# Reading a Nanobody Interface, One Substitution at a Time

The target is the molybdopterin synthase sulfur carrier subunit from unclassified Chloroflexota, and the binder is a nanobody.

Target sequence: MSRVNVRLHGVFSDFAGGARSTTVDASTVGAAIDALARRFPSLRERLRDEHGRLREHIGVFARGEEIQHAGGESQAVADGDTVHIVPAMSGGG

Starting nanobody, the first current lead: QVQLVESGGGLVQAGGSLRLSCGASGTNFIALYMGWYRQASGKQRELVASIFIDGTTYYADSVKGRFTISRDNAKNTVYLQMNSLKPEDTAVYYCKALVLGRGGSGNYWGQGTQVTVSS

Every structure here, and every gain, loss or neutral result, is a computed estimate and not a laboratory measurement. Residues are numbered sequentially along each chain, not by an antibody scheme.

## Round 1: S50Y + F52Y

Would S50Y + F52Y, two substitutions in the binder's CDR2, disrupt binding to the target?

Prediction: Yes, binding is disrupted, and by a large margin. The current lead stays as it is. In it, the S50 side chain hydrogen-bonds to the backbone of the target's G64, while F52 rests against the target's F61 and H84. With both tyrosines in place, the model finds no bound arrangement it can trust, so there are no new contacts to read. One plausible reason is size, since tyrosine is much bulkier than serine at position 50. The pair is tested together, so neither change can be blamed alone.

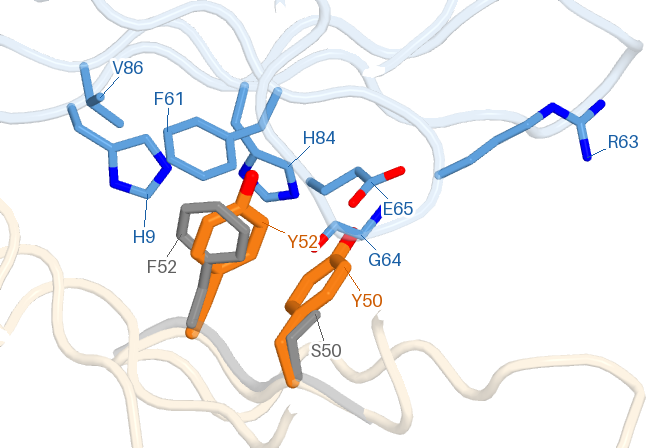
Close-up of S50Y and F52Y laid onto the earlier design's pose, near the target's F61, G64 and H84; old side chains are gray, new ones orange and target residues blue. These views use one predicted model apiece and draw its polar contacts as dashes; a bond that most other predictions lack is treated as absent in the text.

## Round 2: T56S

How does the T56S variant, changed in CDR2, stack up against the current lead on binding?

Prediction: Roughly level, so the lead is kept. T56 packs against the target's H84. The smaller S56 only grazes H84 and the target's R7. Elsewhere, the binder's K96 loses its salt bridge with the target's E66, and L98 loses its contact with V86. Threonine's extra methyl group probably contributes little here, as removing it costs almost nothing in the prediction.

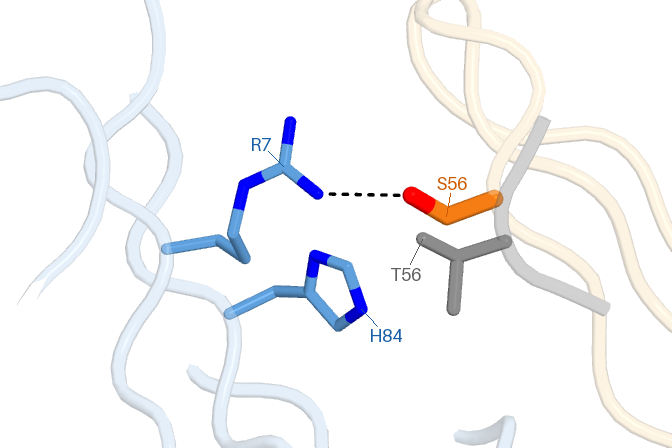
Close-up of T56S beside the target's R7 and H84.

## Round 3: Y58Q + G104L

How would binding to the target shift if the binder took on Y58Q in CDR2 and G104L in CDR3?

Prediction: It would likely weaken, and severely. The lead does not change. Y58 lies across the target's R63 and G64, whereas G104 has no steady contact with the target. The double variant gives no dependable bound pose. Glutamine lacks tyrosine's aromatic ring, which may matter beside R63, but leucine at 104 is also a sizeable addition where glycine had no side chain. This round cannot separate the two.

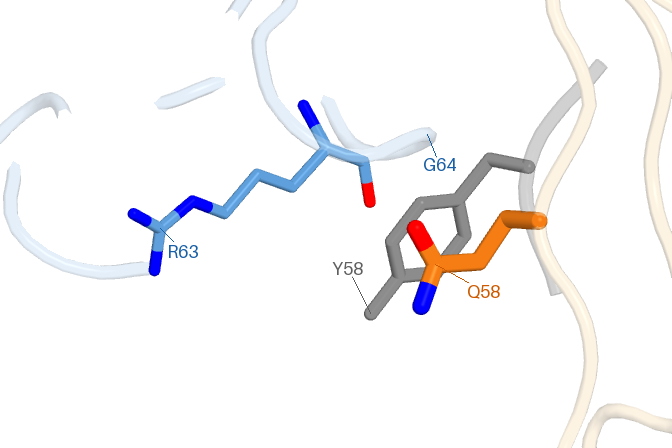
Close-up of Y58Q beside the target's R63 and G64.

## Round 4: T56S + S105W

How would you characterise the impact of T56S + S105W, one change in CDR2 and one in CDR3, on the bound state?

Prediction: The bound state is essentially unaltered, and the lead stands. S56 again makes only light contact with the target's H84. At 105, the serine side chain hydrogen-bonds to the backbones of the target's P87, A88 and M89, and the residue also packs on A88 and M89. W105 keeps a side-chain hydrogen bond to the P87 backbone, packs on M89, and makes backbone hydrogen bonds to A88 and S90. Nearby, L32 gains contact with H9 and V86, while L98 trades V86 for M89. New contacts seem to offset lost ones, which suggests that this edge of the target tolerates a large side chain.

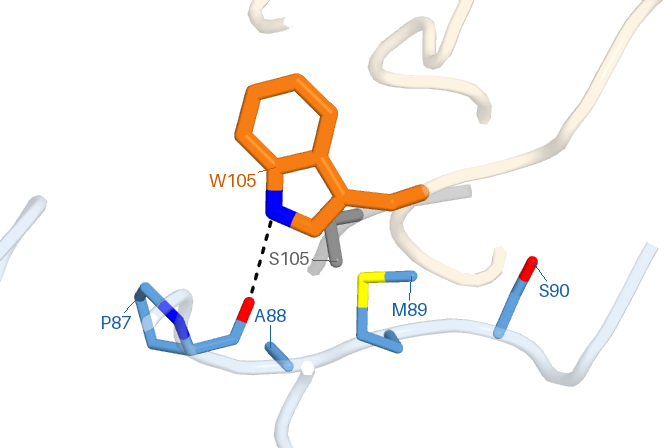
Close-up of S105W near the target's P87, A88, M89 and S90.

## Round 5: S105G

For a short report: what is the expected effect of S105G, in CDR3, on binding?

Prediction: Expected to have no real effect, so the lead is retained. Glycine has no side chain to replace serine's hydrogen bonds to the backbones of P87, A88 and M89, and G105 is left just brushing the target's S90. Meanwhile the binder's N107 gains a hydrogen bond to the target's E66, which may partly compensate. Several listed contacts can evidently vanish at this position without a predicted penalty.

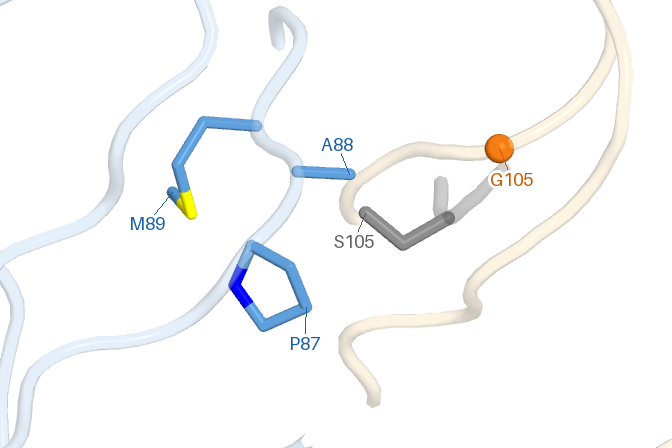
Close-up of S105G near the target's P87, A88 and M89.

## Round 6: D54Y + S105T

Would D54Y in CDR2, together with S105T in CDR3, disrupt binding to the target?

Prediction: Yes, binding is badly disrupted, and the lead is unchanged. D54 forms a salt bridge with the target's R7, and S105 holds the hydrogen bonds along P87 to M89. No reliable pose emerges for the pair. Tyrosine carries no negative charge to pair with R7, so losing that salt bridge is a reasonable suspect, though this round alone does not clear S105T.

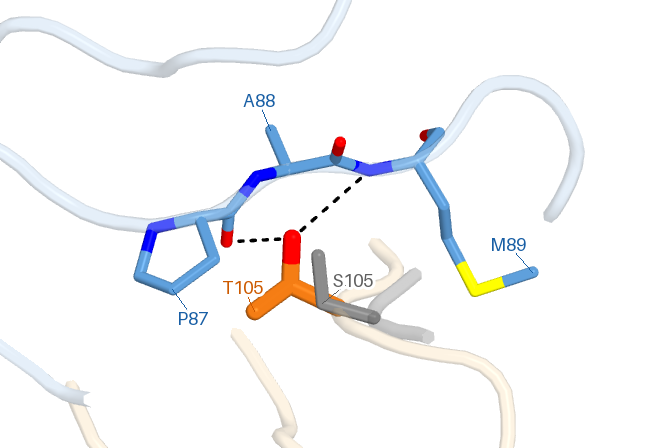
Close-up of S105T near the target's P87, A88 and M89.

## Round 7: L100F

How does the L100F variant, changed in CDR3, compare with the current lead on binding?

Prediction: Roughly level; the lead carries on. L100 has only marginal contact with the target's P87, and the larger F100 packs against it properly. N107 also gains a hydrogen bond to the target's E66. These additions bring no predicted improvement, and the contacts do not say why.

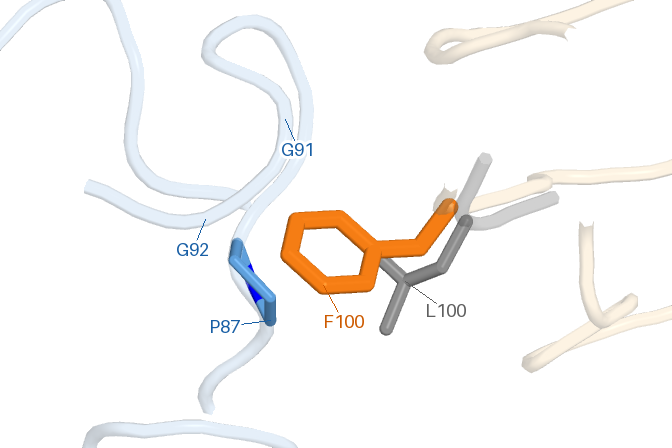
Close-up of L100F near the target's P87, G91 and G92.

## Round 8: S105M

How would binding shift if the binder took on S105M in CDR3?

Prediction: It would probably not shift, and the lead remains in place. The long, greasy M105 gives up serine's contacts with P87, A88 and M89 and instead packs on the target's H57 and I58. L100 picks up A88 and M89, N107 gains a hydrogen bond to E66, and L98 loses V86. Methionine's nonpolar side chain plausibly finds enough new surface to balance what serine gave.

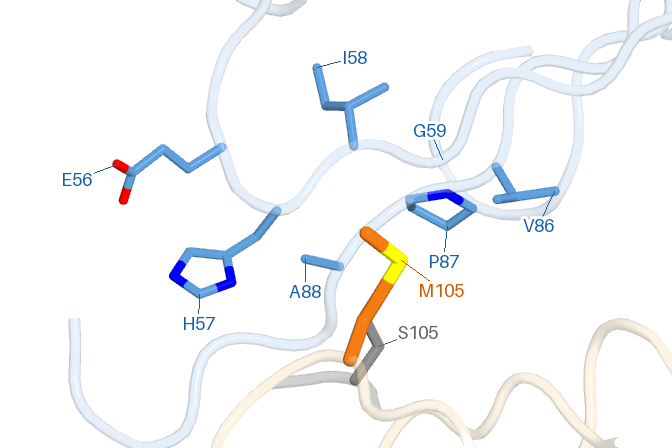
Close-up of S105M, with the old binder laid onto the new pose, near the target's H57, I58, P87 and A88.

## Round 9: Y33N + G104K

How would you describe the impact of Y33N in CDR1 and G104K in CDR3 on the bound state?

Prediction: The bound state is more or less unaltered, so the lead holds. Y33 packs on the target's F61, and its side chain hydrogen-bonds to the backbone of G64. N33 keeps the F61 contact but not that hydrogen bond. Position 104 has no steady contact with the target before or after. L32 gains V86, and K96 loses its salt bridge with E66. The contacts alone would suggest a loss, so the level result is not fully explained.

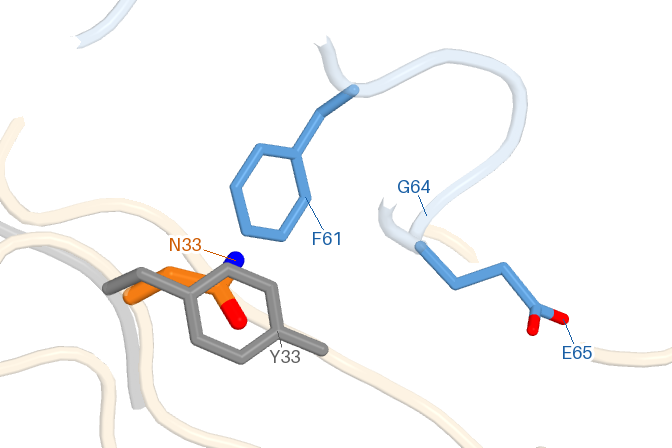
Close-up of Y33N near the target's F61, G64 and E65.

## Round 10: T56N

In brief, what is the expected effect of T56N, in CDR2, on binding?

Prediction: Expected to enhance binding, a plain gain. T56N becomes part of the current lead. Where T56 only packs on the target's H84, N56 packs on both R7 and H84 and adds a hydrogen bond to H84. Y33 gains contact with G64, while L47 loses E65 and K96 loses its salt bridge with E66. Asparagine's polar amide probably suits the polar, basic pair of R7 and H84.

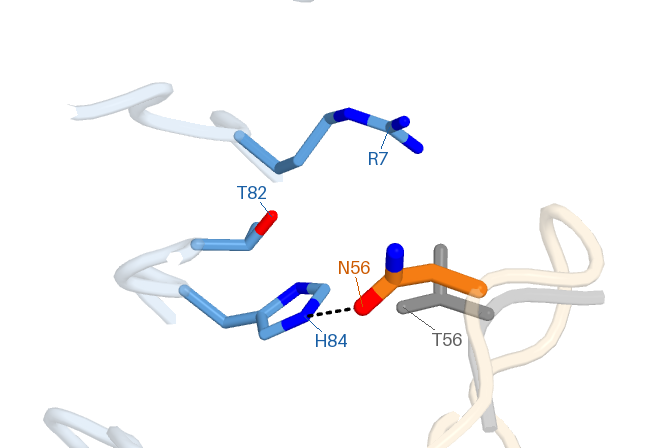
Close-up of T56N near the target's R7, T82 and H84.

## Round 11: F52L

Would F52L, in CDR2, disrupt binding to the target?

Prediction: Yes, binding is heavily disrupted, and the lead with N56 is kept. F52 now packs on the target's H9, F61 and H84. With leucine there, the model no longer settles on a trustworthy pose. Leucine is also nonpolar, so greasiness alone is apparently not enough; the likely loss is the flat aromatic ring among aromatic neighbours.

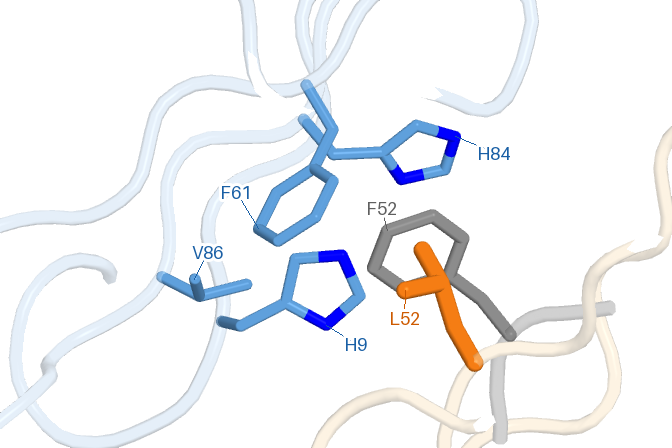
Close-up of F52L near the target's H9, F61, H84 and V86.

## Round 12: D54Y

How does the D54Y variant compare with the current lead on binding?

Prediction: Far behind it, so the lead does not move. This is the CDR2 change from round 6, now tested without S105T. The salt bridge between D54 and the target's R7 is again at stake, and again no credible pose appears. D54Y is therefore enough to cause a large predicted loss by itself, most simply because an acidic partner for R7 is gone.

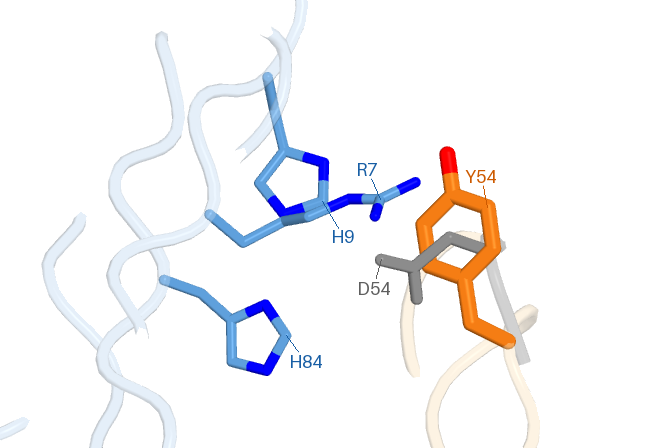
Close-up of D54Y near the target's R7, H9 and H84.

## Round 13: L32N + F52Y

How would binding shift if the binder took on L32N in CDR1 and F52Y in CDR2?

Prediction: It would likely weaken, a plain loss, and the lead stays. L32 skims the target's V86 and P87, while N32 packs on V86 and M89. Y52 retains all of F52's contacts, with H9, F61 and H84. The binder shifts its pose, L47 gains E65, and L100 gains a backbone hydrogen bond with M89. On paper little is lost, so the contacts do not explain the drop, nor do they show which substitution is responsible.

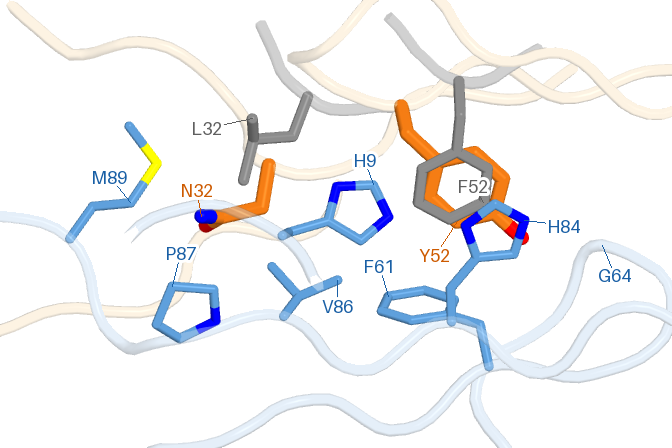
Close-up of L32N and F52Y near the target's H9, F61, H84, V86 and M89.

## Round 14: L98F

How would you characterise the impact of L98F, in CDR3, on the bound state?

Prediction: The bound state is stabilised, a plain gain. F98 joins N56 in the current lead. L98 packs on the target's F61, V86 and M89; F98 keeps F61 and V86 and exchanges M89 for E66. Around it, L47 gains E65, L100 gains P87 and S105 gains A88, although S50 loses its hydrogen bond to the G64 backbone. The broader aromatic side chain probably fills the space beside F61 and V86 better.

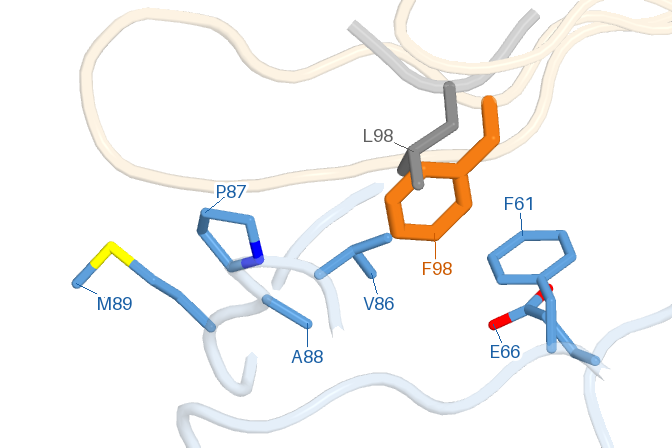
Close-up of L98F near the target's F61, E66, V86 and M89.

## Round 15: N56Q

A short answer for the report: what is the expected effect of N56Q, in CDR2, on binding?

Prediction: Expected to diminish binding, and greatly. The lead keeps N56, which packs on the target's R7, T82 and H84 and hydrogen-bonds to H84. Q56 hydrogen-bonds to both T82 and H84 but packs only on T82. S50 even regains its hydrogen bond to the G64 backbone. Glutamine has the same amide on a longer chain, so length, not polarity, is the likelier problem.

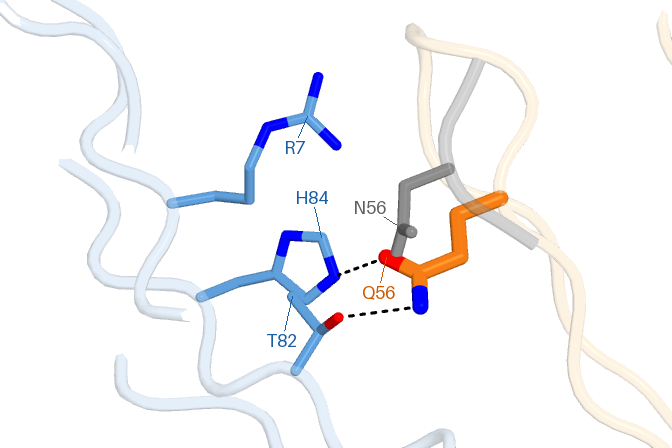
Close-up of N56Q near the target's R7, T82 and H84.

## Round 16: Y58S

Would Y58S, in CDR2, disrupt binding to the target?

Prediction: Yes, severely, and the lead is unchanged. Y58 packs on the target's R63 and G64. Serine is too small to cover the same surface, and no convincing pose is found. Unlike round 3, this substitution stands alone, so removing the aromatic side chain at 58 is enough for a large predicted loss.

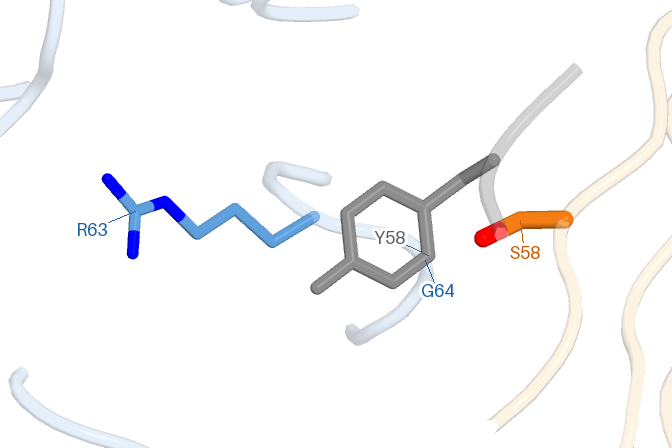
Close-up of Y58S beside the target's R63 and G64.

## Round 17: Y33F

How does the Y33F variant, changed in CDR1, stack up against the current lead on binding?

Prediction: Far behind it, so Y33 stays. Y33 packs on the target's F61 and G64 and hydrogen-bonds to the G64 backbone through its side chain. F33 holds on to F61 only. Phenylalanine lacks the hydroxyl, so the missing hydrogen bond may contribute. It cannot be the whole story, because Y33N + G104K lost the same bond in round 9 and came out level against an earlier lead.

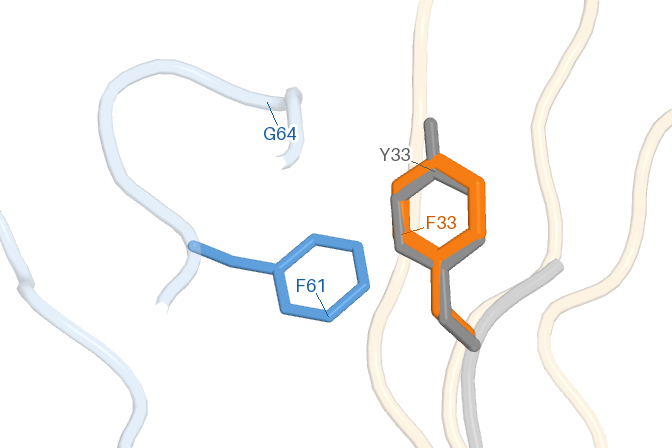
Close-up of Y33F near the target's F61 and G64.

## Round 18: Y58F + G101L

How would binding shift if the binder took on Y58F in CDR2 and G101L in CDR3?

Prediction: It would probably strengthen, a plain gain, and both substitutions enter the current lead. F58 packs on the target's R63 and G64 just as Y58 does, so the hydroxyl seems unnecessary there. Position 101 has no steady contact with the target before or after. The listed contacts therefore do not reveal where the gain comes from, and the two changes share the credit.

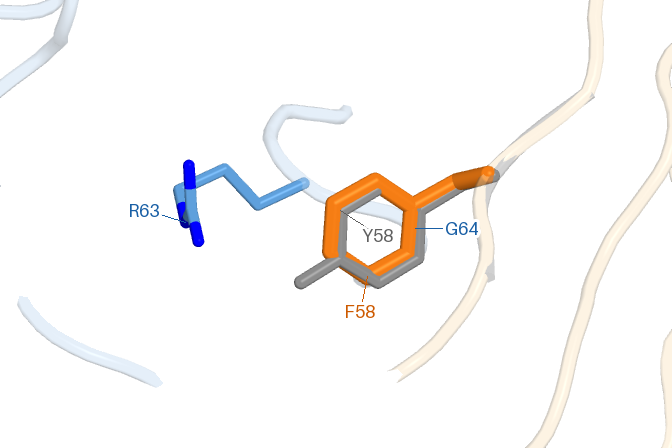
Close-up of Y58F beside the target's R63 and G64.

## Round 19: F98L + G106Y

How would you characterise the impact of F98L + G106Y, both in CDR3, on the bound state?

Prediction: The bound state is strongly destabilised, and the lead keeps F98 and G106. F98 packs on the target's F61, E66 and V86; L98 packs on F61 and M89. Y106 adds only faint contact with G92 and G93, and L32 loses V86. Returning to the smaller leucine probably hurts, in line with round 14, but a bulky tyrosine in place of glycine may hurt as well. The shares cannot be separated.

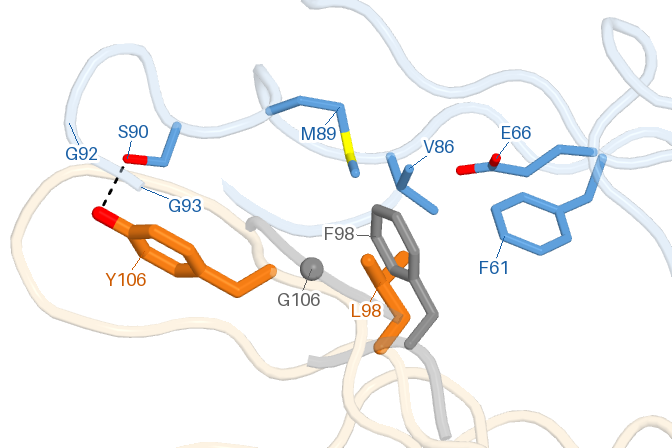
Close-up of F98L and G106Y near the target's F61, E66, V86, G92 and G93.

## The Final Design

The best design overall is the lead from round 18, carrying T56N, L98F, Y58F and G101L. It is predicted to be far better than the starting nanobody.

Final nanobody sequence: QVQLVESGGGLVQAGGSLRLSCGASGTNFIALYMGWYRQASGKQRELVASIFIDGNTFYADSVKGRFTISRDNAKNTVYLQMNSLKPEDTAVYYCKAFVLLRGGSGNYWGQGTQVTVSS

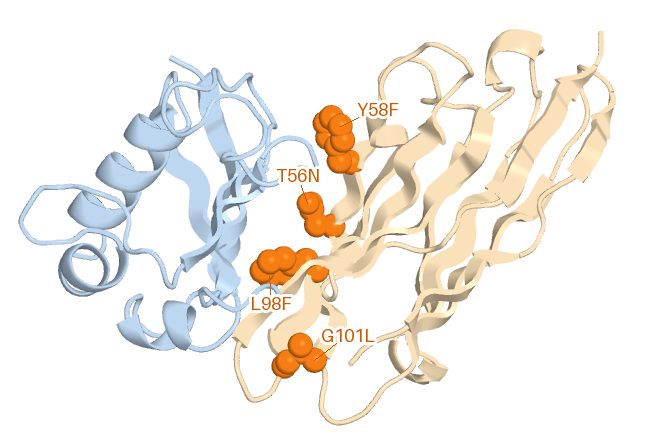
The whole final complex, with the target in pale blue, the binder in pale orange and the side chains that differ from the start shown as orange spheres.

## What This Target Wants from a Binder

The predictions favor a CDR2 that combines aromatic, acidic and short polar side chains. At 52, phenylalanine sits among the target's H9, F61 and H84; leucine fails badly there, and tyrosine appears only in losing pairs, so its own effect is uncertain. At 54, aspartate pairs with the target's R7, and replacing it with tyrosine is costly. At 56, asparagine suits R7 and H84: serine merely matches threonine, and glutamine, one step longer, does much worse. At 58, an aromatic ring against R63 and G64 looks important, with phenylalanine acceptable and serine harmful.

In CDR3, phenylalanine at 98 is favored over leucine against the target's F61 and V86. Position 105 is forgiving: glycine and methionine score level alone, as does tryptophan alongside T56S. Threonine is untested without D54Y. Filling 100 with phenylalanine brings no gain.

Y33 in CDR1 is best left alone in the later lead, though the mixed results at this position leave its role unclear. The salt bridge from K96 to the target's E66 appears dispensable, since it disappears even in a round that improves.

The things to avoid are losing the negative charge facing R7, stripping the ring from 52 or 58, and lengthening 56. Counting contacts is also a poor guide: some variants gain them without improving, and others lose them without harm.